Q: The target is the helicase C-terminal domain of the White clover mosaic virus RNA replication protein: NITHRNKPDLANKLGVYSCSSGTTSFTMSSQALKGMPILSPSIMKKTALGEMGQKSMTYAGCQGLTTKAVQILLDTNTPLCSSNVIYTALSRAVDHIHFINTGPNSTDFWEKLDSTPYLKTFLDCVREERMNEI

The starting design is a 73-residue minibinder: SNFLKDFYKDLDKAIKDIVKWGIRRYKKGGDGFTKKDFINYAKNRIKDAYPFYPDFYEDDFKDLYDEIKDYLN

Modelled complex:
């Protein structure tokens, strides 16, 4: 399998080959950033974000999107998504993924996220980048 | 068929109503408008529109209250 979106560092972690170069950066906070679309784990969150003026689509509904940067909303619905849906959302961005953490700040929630197919790989990238800044 | 389209349209409207109401109430009462108040309204709005709706989204409504609060602050 070959990806034209994901850079070699991330593509290798996903088990696919990348045609692009450079590295992808990762951030996380409780706040949405301006200027990039939000991928939501549910129709409810997509609709709510739209009502609050944010450009959004569901994880499943984002298939075919290529963008330089994307935000991925993480909540209690995220672990319920199929592995194919998770992979679709995680593979949209070329340069940057911002995770919006709105779920409970609990060990159980983070364990569920880390057990979610593909997702741990990306969350580990966020953890690594925060450690490098300390 | 049109059932799925009508269902998502009605769900979309209910969620918009919930968010609009939450925004208005928080603007008026600040933290005096509690998460519990919001969740009770949201539950009734969903059940009123969909009396046979099989799933309860209480955790989603908890998160939504916090998101509205963050949006307004």
């Amino acid at each position: 399998n070959i990806t034209h979106r994901n850079k070699p560092d991330l593509a290798n972690k996903l088990g696919v080959y990348s045609c692009s170069s450079g590295t992808t950066s990762f951030t996380m906070s409780s706040q949405a950033l301006k200027g990039m679309p939000i991928l939501s784990p549910s129709i409810m969150k997509k609709t709510a974000l739209g009502e609050m003026g944010q450009k959004s689509m569901t994880y499943a509904g984002c298939q075919g999107l290529t963008t330089k940067a994307v935000q991925i909303l993480l909540d209690t619905n995220t672990p319920l998504c199929s592995s194919n849906v998770i992979y679709t959302a995680l593979s949209r961005a070329v340069d940057h993924i911002h995770f919006i953490n709105t779920g409970p700040n609990s060990t159980d929630f983070w364990e569920k996220l880390d057990s979610t197919p593909y997702l741990k790989t990306f969350l580990d990238c966020v953890r690594e980048e925060r450690m490098n800044e300390i | 068929s049109n059932f799925l389209k009508d269902f998502y349209k009605d769900l979309d409207k209910a969620i918009k109503d919930i968010v609009k109401w939450g925004i208005r109430r928080y603007k008026k009462g600040g933290d005096g408008f509690t998460k519990k108040d919001f969740i009770n309204y949201a539950k009734n709005r969903i059940k009123d529109a969909y009396p046979f709706y099989p799933d309860f989204y209480e955790d989603d409504f908890k998160d939504l209250y916090d998101e509205i609060k963050d949006y307004l602050n």

Where do they meet?

A: The binder's first and third helices lie against a largely helical stretch of the target, from Met44 to Met52, and nearby loops. There the target offers nonpolar Met44, Ala48 and Met52 alongside charged Lys45 and Glu51. Every structure and binding outcome here comes from computation, not experiment.

Q: What does mutating the binder's aspartate 12 to glutamate do?

A: The modelled interaction stays about level, so the start remains the running best. This first-helix residue trades a hydrogen bond to target Thr47 for a salt bridge with target Lys46 and packing against Ile43. Binder Lys20 also loses contact with target Glu51, so gains and losses may cancel.

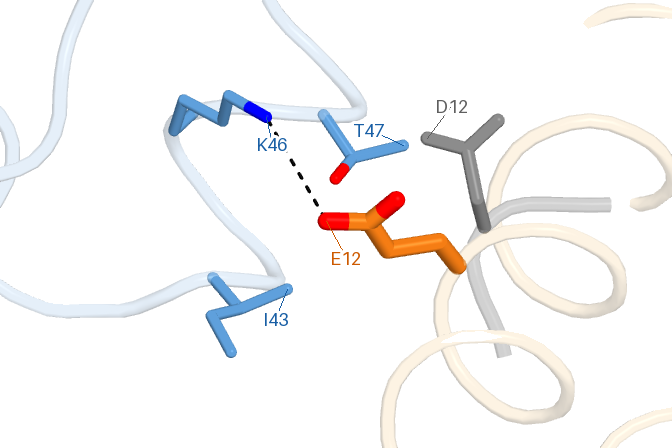
Aspartate 12 to glutamate, with the old side chain gray, the new one orange, and target Ile43, Lys46 and Thr47 blue. Dashes in these pictures mark polar contacts in a single prediction; a bond that most other predictions lack is treated as absent in the text.

Q: And tyrosine 71 to leucine, in the third helix?

A: It underperforms in silico. The tyrosine rests against target Met52, and with leucine the complex cannot be placed reliably. The smaller side chain may offer too little contact in this design.

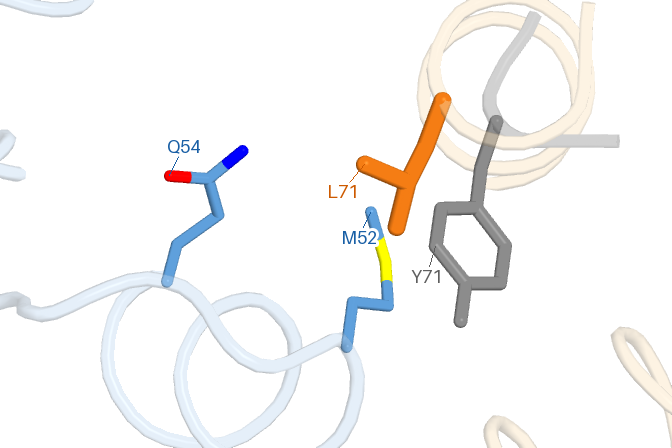
Tyrosine 71 to leucine, with target Met52 and Gln54.

Q: What about tyrosine 71 to phenylalanine?

A: The modelled interaction gets slightly weaker. Phenylalanine lacks only the hydroxyl, and keeping a ring for target Met52 might limit the damage, but the new geometry is too uncertain to tell.

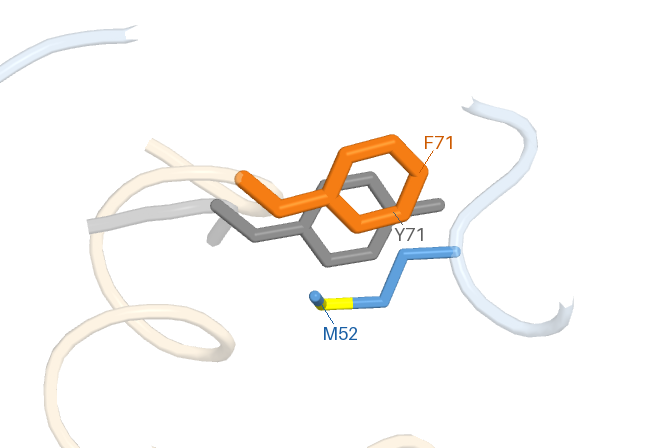
Tyrosine 71 to phenylalanine, beside target Met52.

Q: How does lysine 16 to histidine fare?

A: It is predicted to bind more weakly. The lysine reaches from the first helix across target Thr47 and Glu51. Histidine is shorter and mostly neutral, so it may suit that acidic spot less, though no dependable arrangement emerges.

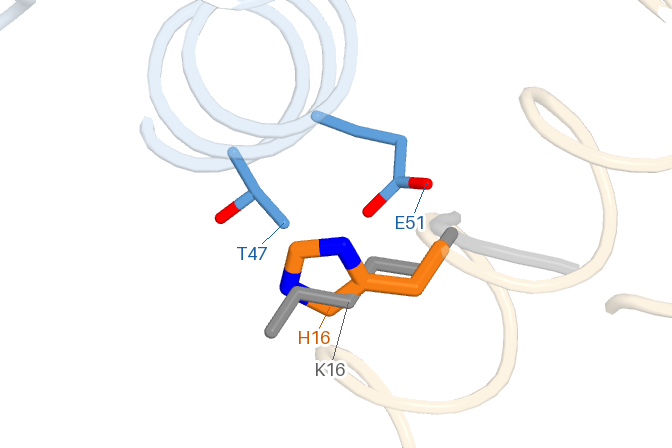
Lysine 16 to histidine, with target Thr47 and Glu51.

Q: The next step combines aspartate 17 to glutamate with glutamate 67 to alanine. What happens?

A: The pair underperforms in silico, leaving the binding mode unclear. Binder Asp17 has no lasting target contact, whereas Glu67, in the third helix, forms a salt bridge with target Lys45 and a hydrogen bond to target Thr102. Alanine's side chain can make neither, a plausible cause that this step does not isolate.

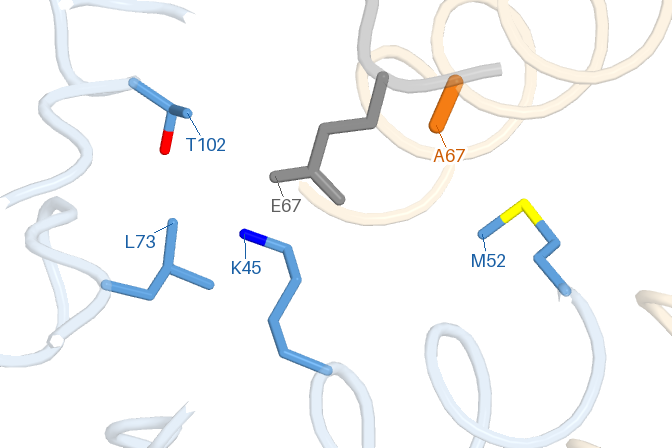
Glutamate 67 to alanine, with target Lys45, Met52, Leu73 and Thr102.

Q: And aspartate 12 to phenylalanine with lysine 27 to isoleucine?

A: Predicted binding weakens, and the binder's placement becomes doubtful. Both mutations make the first helix greasier. Phenylalanine cannot keep the hydrogen bond to target Thr47, while binder Lys27 has no consistent contact to lose, but either change could contribute.

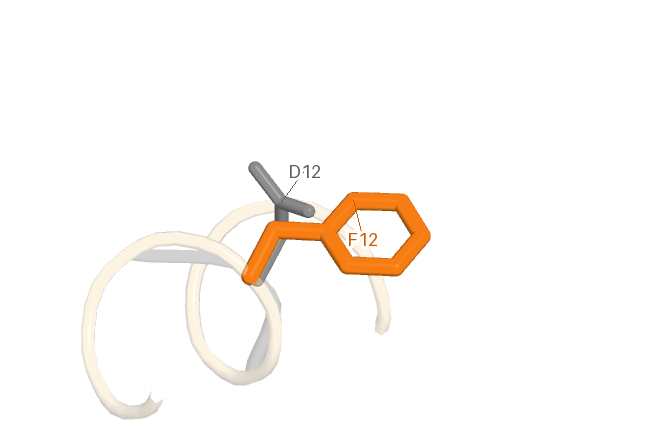
Aspartate 12 to phenylalanine, with the old binder overlaid on the new pose.

Q: What comes of tyrosine 57 to valine?

A: The modelled interaction probably gets weaker. This third-helix tyrosine leans on target Met44. Valine has less reach and is less suited to helices; either might matter, but there is no trustworthy structure to check.

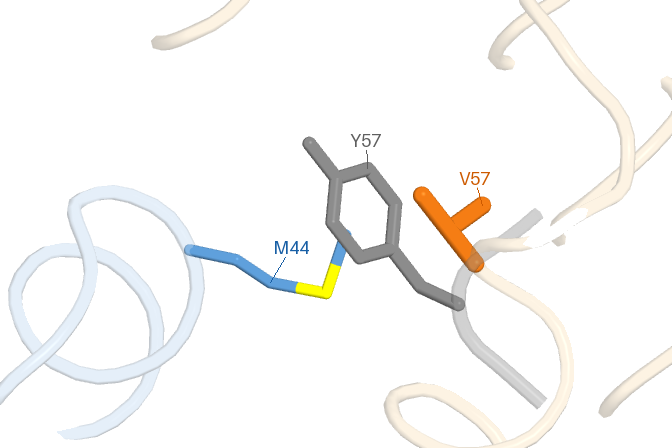
Tyrosine 57 to valine, near target Met44.

Q: How about aspartate 60 to alanine plus glutamate 67 to glutamine?

A: That design is predicted to bind more weakly, with no settled orientation. Binder Asp60 sits near the like charge of target Asp75, but also touches target Met44 and hydrogen bonds to Asn77. Glutamine cannot keep the salt bridge to target Lys45. Together, the losses may outweigh any relief from repulsion.

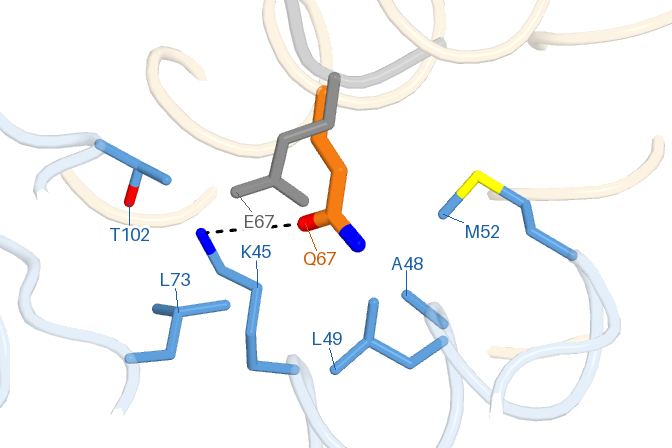
Glutamate 67 to glutamine, with target residues including Lys45 and Thr102.

Q: What about aspartate 63 to glutamate with aspartate 70 to serine?

A: This outperforms the start in silico and becomes the running best. In the third helix, Glu63 keeps the salt bridge to target Lys45 and now reaches a target loop, touching Asp75 and Thr76 and hydrogen bonding to the Thr76 backbone. Binder residue 70 only grazes target Ser30 and Gln31, before and after. The extra reach may explain the gain, even with binder Glu63 and Glu67 now near the negative target Asp75, but the serine could also contribute.

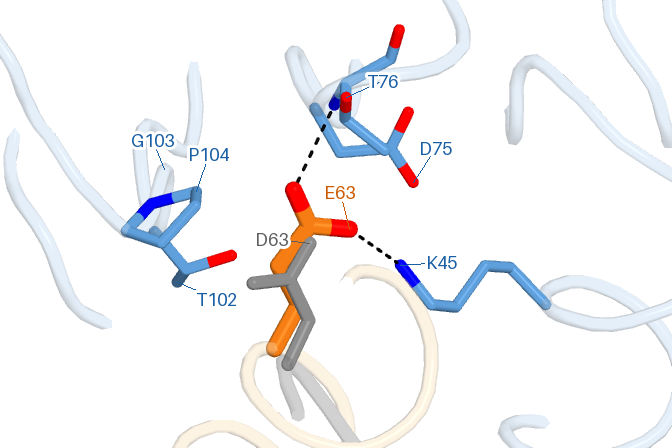
Aspartate 63 to glutamate, with target residues including Lys45, Asp75 and Thr76.

Q: From there, what does leucine 64 to isoleucine do?

A: The modelled interaction gets far weaker. Binder Leu64 sits against target Ala48, in the middle of the site. Isoleucine branches closer to the backbone and may fit that spot poorly, although its own contacts cannot be established.

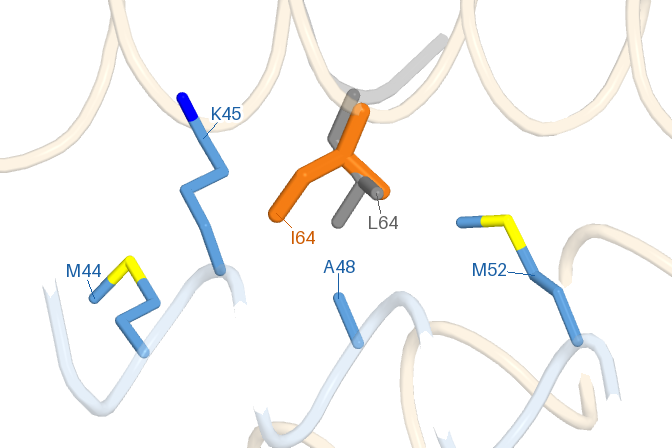
Leucine 64 to isoleucine, with target Met44, Lys45, Ala48 and Met52.

Q: And lysine 13 to aspartate, in the first helix?

A: It probably underperforms in silico. Neither residue engages the target consistently. Elsewhere, binder Tyr57 gains contact with target Met44, and binder Ser70 with target Gln31, so the contacts do not explain the result.

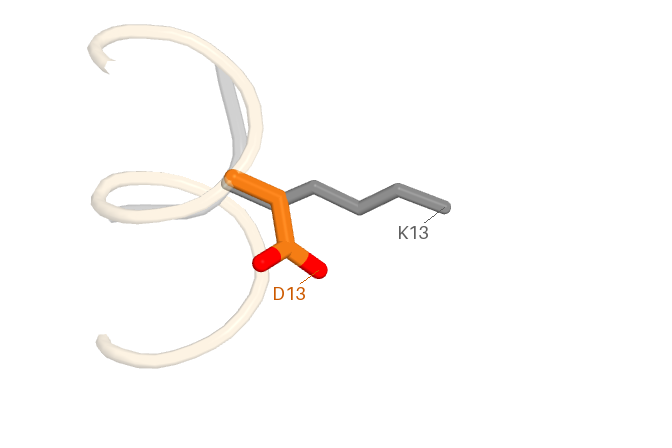
Lysine 13 to aspartate, with no target residue near enough to draw.

Q: What does lysine 20 to arginine give?

A: A design predicted to bind more tightly, which becomes the running best. Both residues lie against target Glu51 from the first helix and form a salt bridge with it. Arginine's broad, flat charged group may make that same pairing with better geometry.

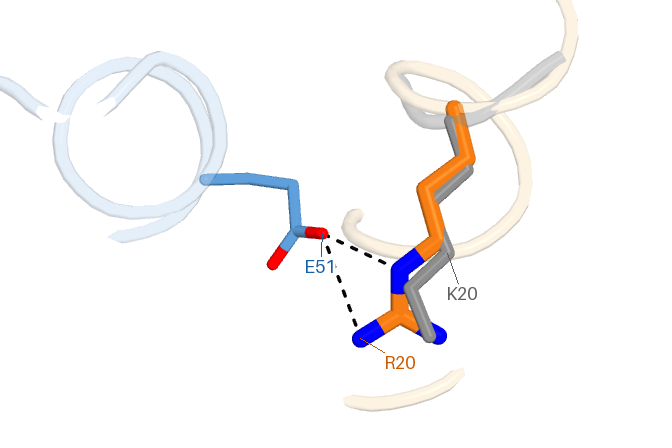
Lysine 20 to arginine, beside target Glu51.

Q: How does isoleucine 68 to methionine turn out?

A: Predicted binding gets weaker. Either third-helix residue touches target Met52, and binder Val19, Ile23 and Leu64 now do too. Binder Asp60 is no longer close to target Asp75, but Glu63 loses a hydrogen bond to target Thr76. The added packing may come at the expense of that loop contact.

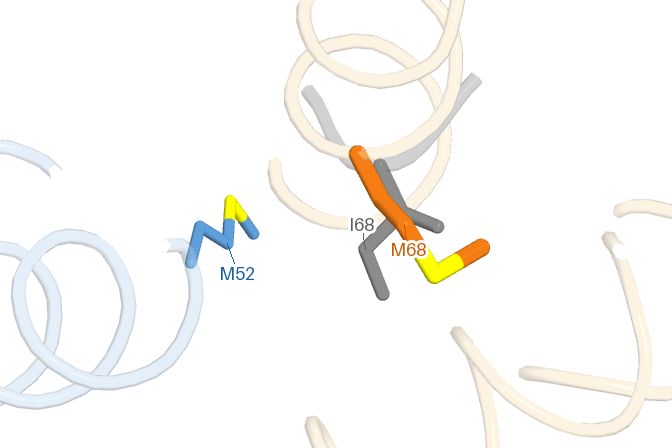
Isoleucine 68 to methionine, beside target Met52.

Q: And aspartate 60 to glutamine together with glutamate 63 to serine?

A: They underperform by a wide margin in silico, yielding no credible docking. Between them, the original acids bond with target Lys45, Thr76 and Asn77. Both replacements are neutral and serine is short, so this polar network is likely disrupted, though the blame cannot be divided.

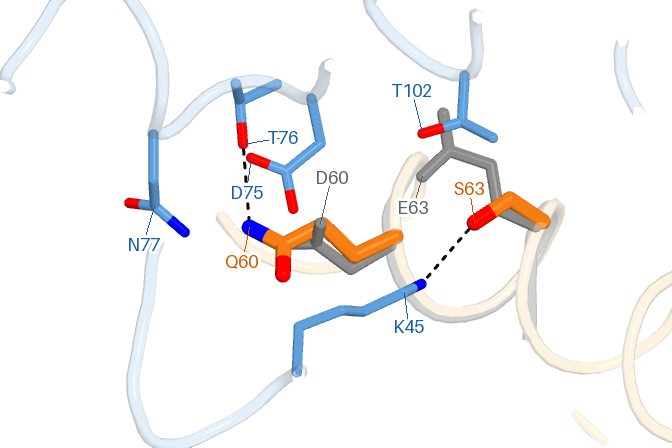
Aspartate 60 to glutamine and glutamate 63 to serine, with the old binder overlaid on the new pose near target Lys45, Asp75, Thr76, Asn77 and Thr102.

Q: What about valine 19 to leucine with tyrosine 71 to methionine?

A: Binding is predicted to be far weaker, and the new contacts are unresolved. Binder Val19 nestles against target Ala48 and Glu51, while Tyr71 touches target Met52 and, in the running best, hydrogen bonds to its backbone. Leucine may crowd the first spot, and methionine gives up that bond; either could matter.

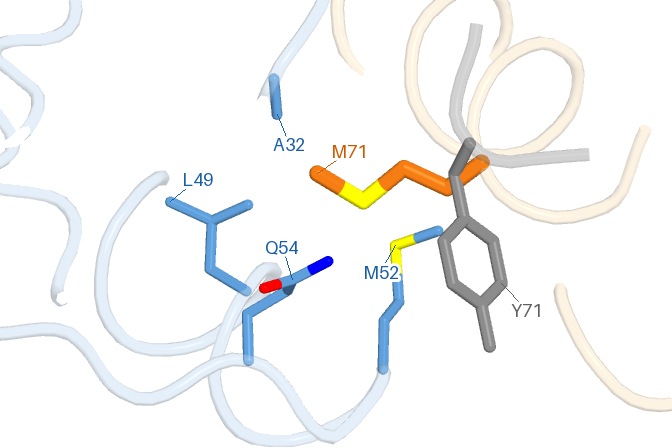
Tyrosine 71 to methionine, with target Ala32, Leu49, Met52 and Gln54.

Q: What follows from glutamate 63 to aspartate with tyrosine 71 to phenylalanine?

A: The modelled interaction is essentially unchanged, and the running best stands. Binder Asp63 keeps the bonds to target Lys45 and Thr76, so these do not strictly require glutamate, but loses touch with target Gly103 and Pro104. Binder Phe71 gives up the backbone hydrogen bond and settles among target Ala32, Leu49, Met52 and Ile100. The effects may offset each other.

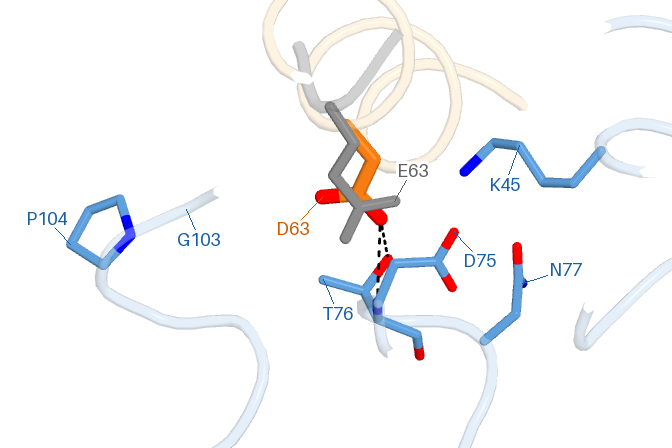
Glutamate 63 to aspartate, with target residues including Lys45, Thr76, Gly103 and Pro104.

Q: And lysine 16 to histidine, on the present running best?

A: It is predicted to bind far more weakly, again without a reliable structure. The lysine still spans target Thr47 and Glu51, and two losses suggest that its length or charge matters.

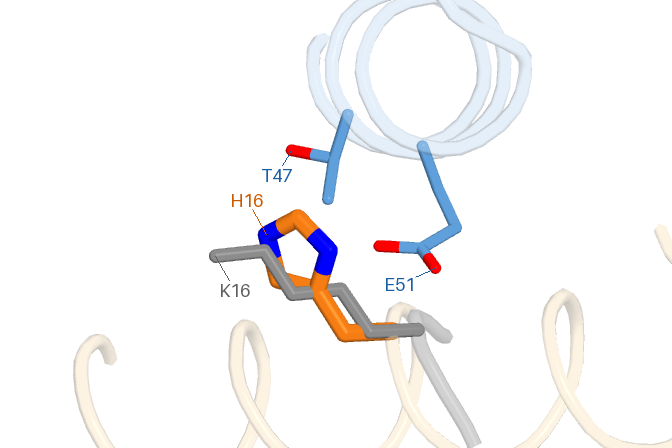
Lysine 16 to histidine, near target Thr47 and Glu51.

Q: What does tyrosine 71 to leucine do in this background?

A: The modelled interaction gets stronger, and the mutation is kept. Binder Leu71 leaves target Met52 to pack among target Gln31, Ala32, Leu49, Ile100 and Thr102, while its backbone hydrogen bonds to target Gln54. Binder Ile23 and Leu72 pick up the contact with that methionine, though Ile15 loses target Ala48. Leucine seems to suit this partly nonpolar patch. Since it underperforms in silico on the starting design, its benefit apparently depends on one or more of the mutations kept since.

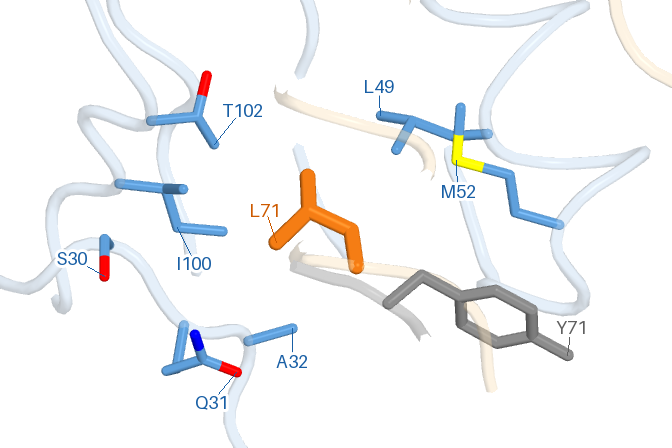
Tyrosine 71 to leucine, with target residues including Gln31, Ala32, Leu49, Ile100 and Thr102.

Q: Which design is best overall?

A: The one combining lysine 20 to arginine, aspartate 63 to glutamate, aspartate 70 to serine and tyrosine 71 to leucine. It far outperforms the start in silico, with a confidently predicted interface. Its sequence is: SNFLKDFYKDLDKAIKDIVRWGIRRYKKGGDGFTKKDFINYAKNRIKDAYPFYPDFYEDDFKELYDEIKSLLN

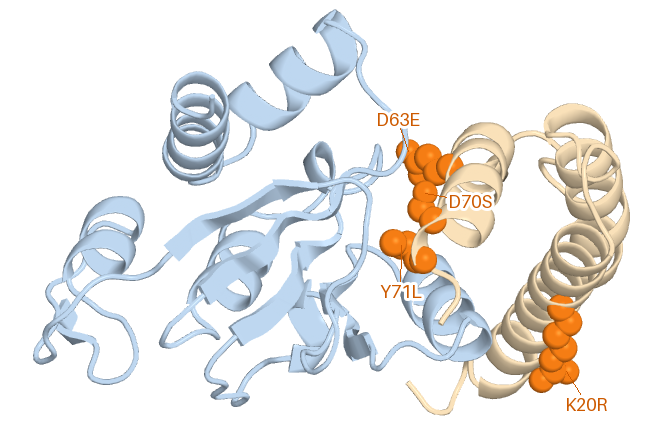
The final complex, with the target pale blue, the binder pale orange and the mutated side chains as orange spheres.

Q: So what does this target want from a binder?

A: The predictions favor closely fitted nonpolar side chains in the middle: binder Ile15 and Phe61 on target Met44, Val19 on target Ala48, and Ile23, Ile68 and Leu72 around target Met52. Binder Leu71 extends this toward target Leu49 and Ile100, but is favored only in the later background.

Around that center, they favor long, positive side chains at binder positions 16 and 20, facing target Glu51, with arginine preferred at 20. They also favor acids at 60, 63 and 67, which together engage target Lys45, Thr76 and Asn77, and accept either acid at 12.

They argue against histidine at 16, isoleucine at 64, methionine at 68 and probably valine at 57 or aspartate at 13. Neutralizing the acids at 60, 63 and 67 also looks unfavorable despite the nearby target Asp75, although that evidence comes only from paired mutations.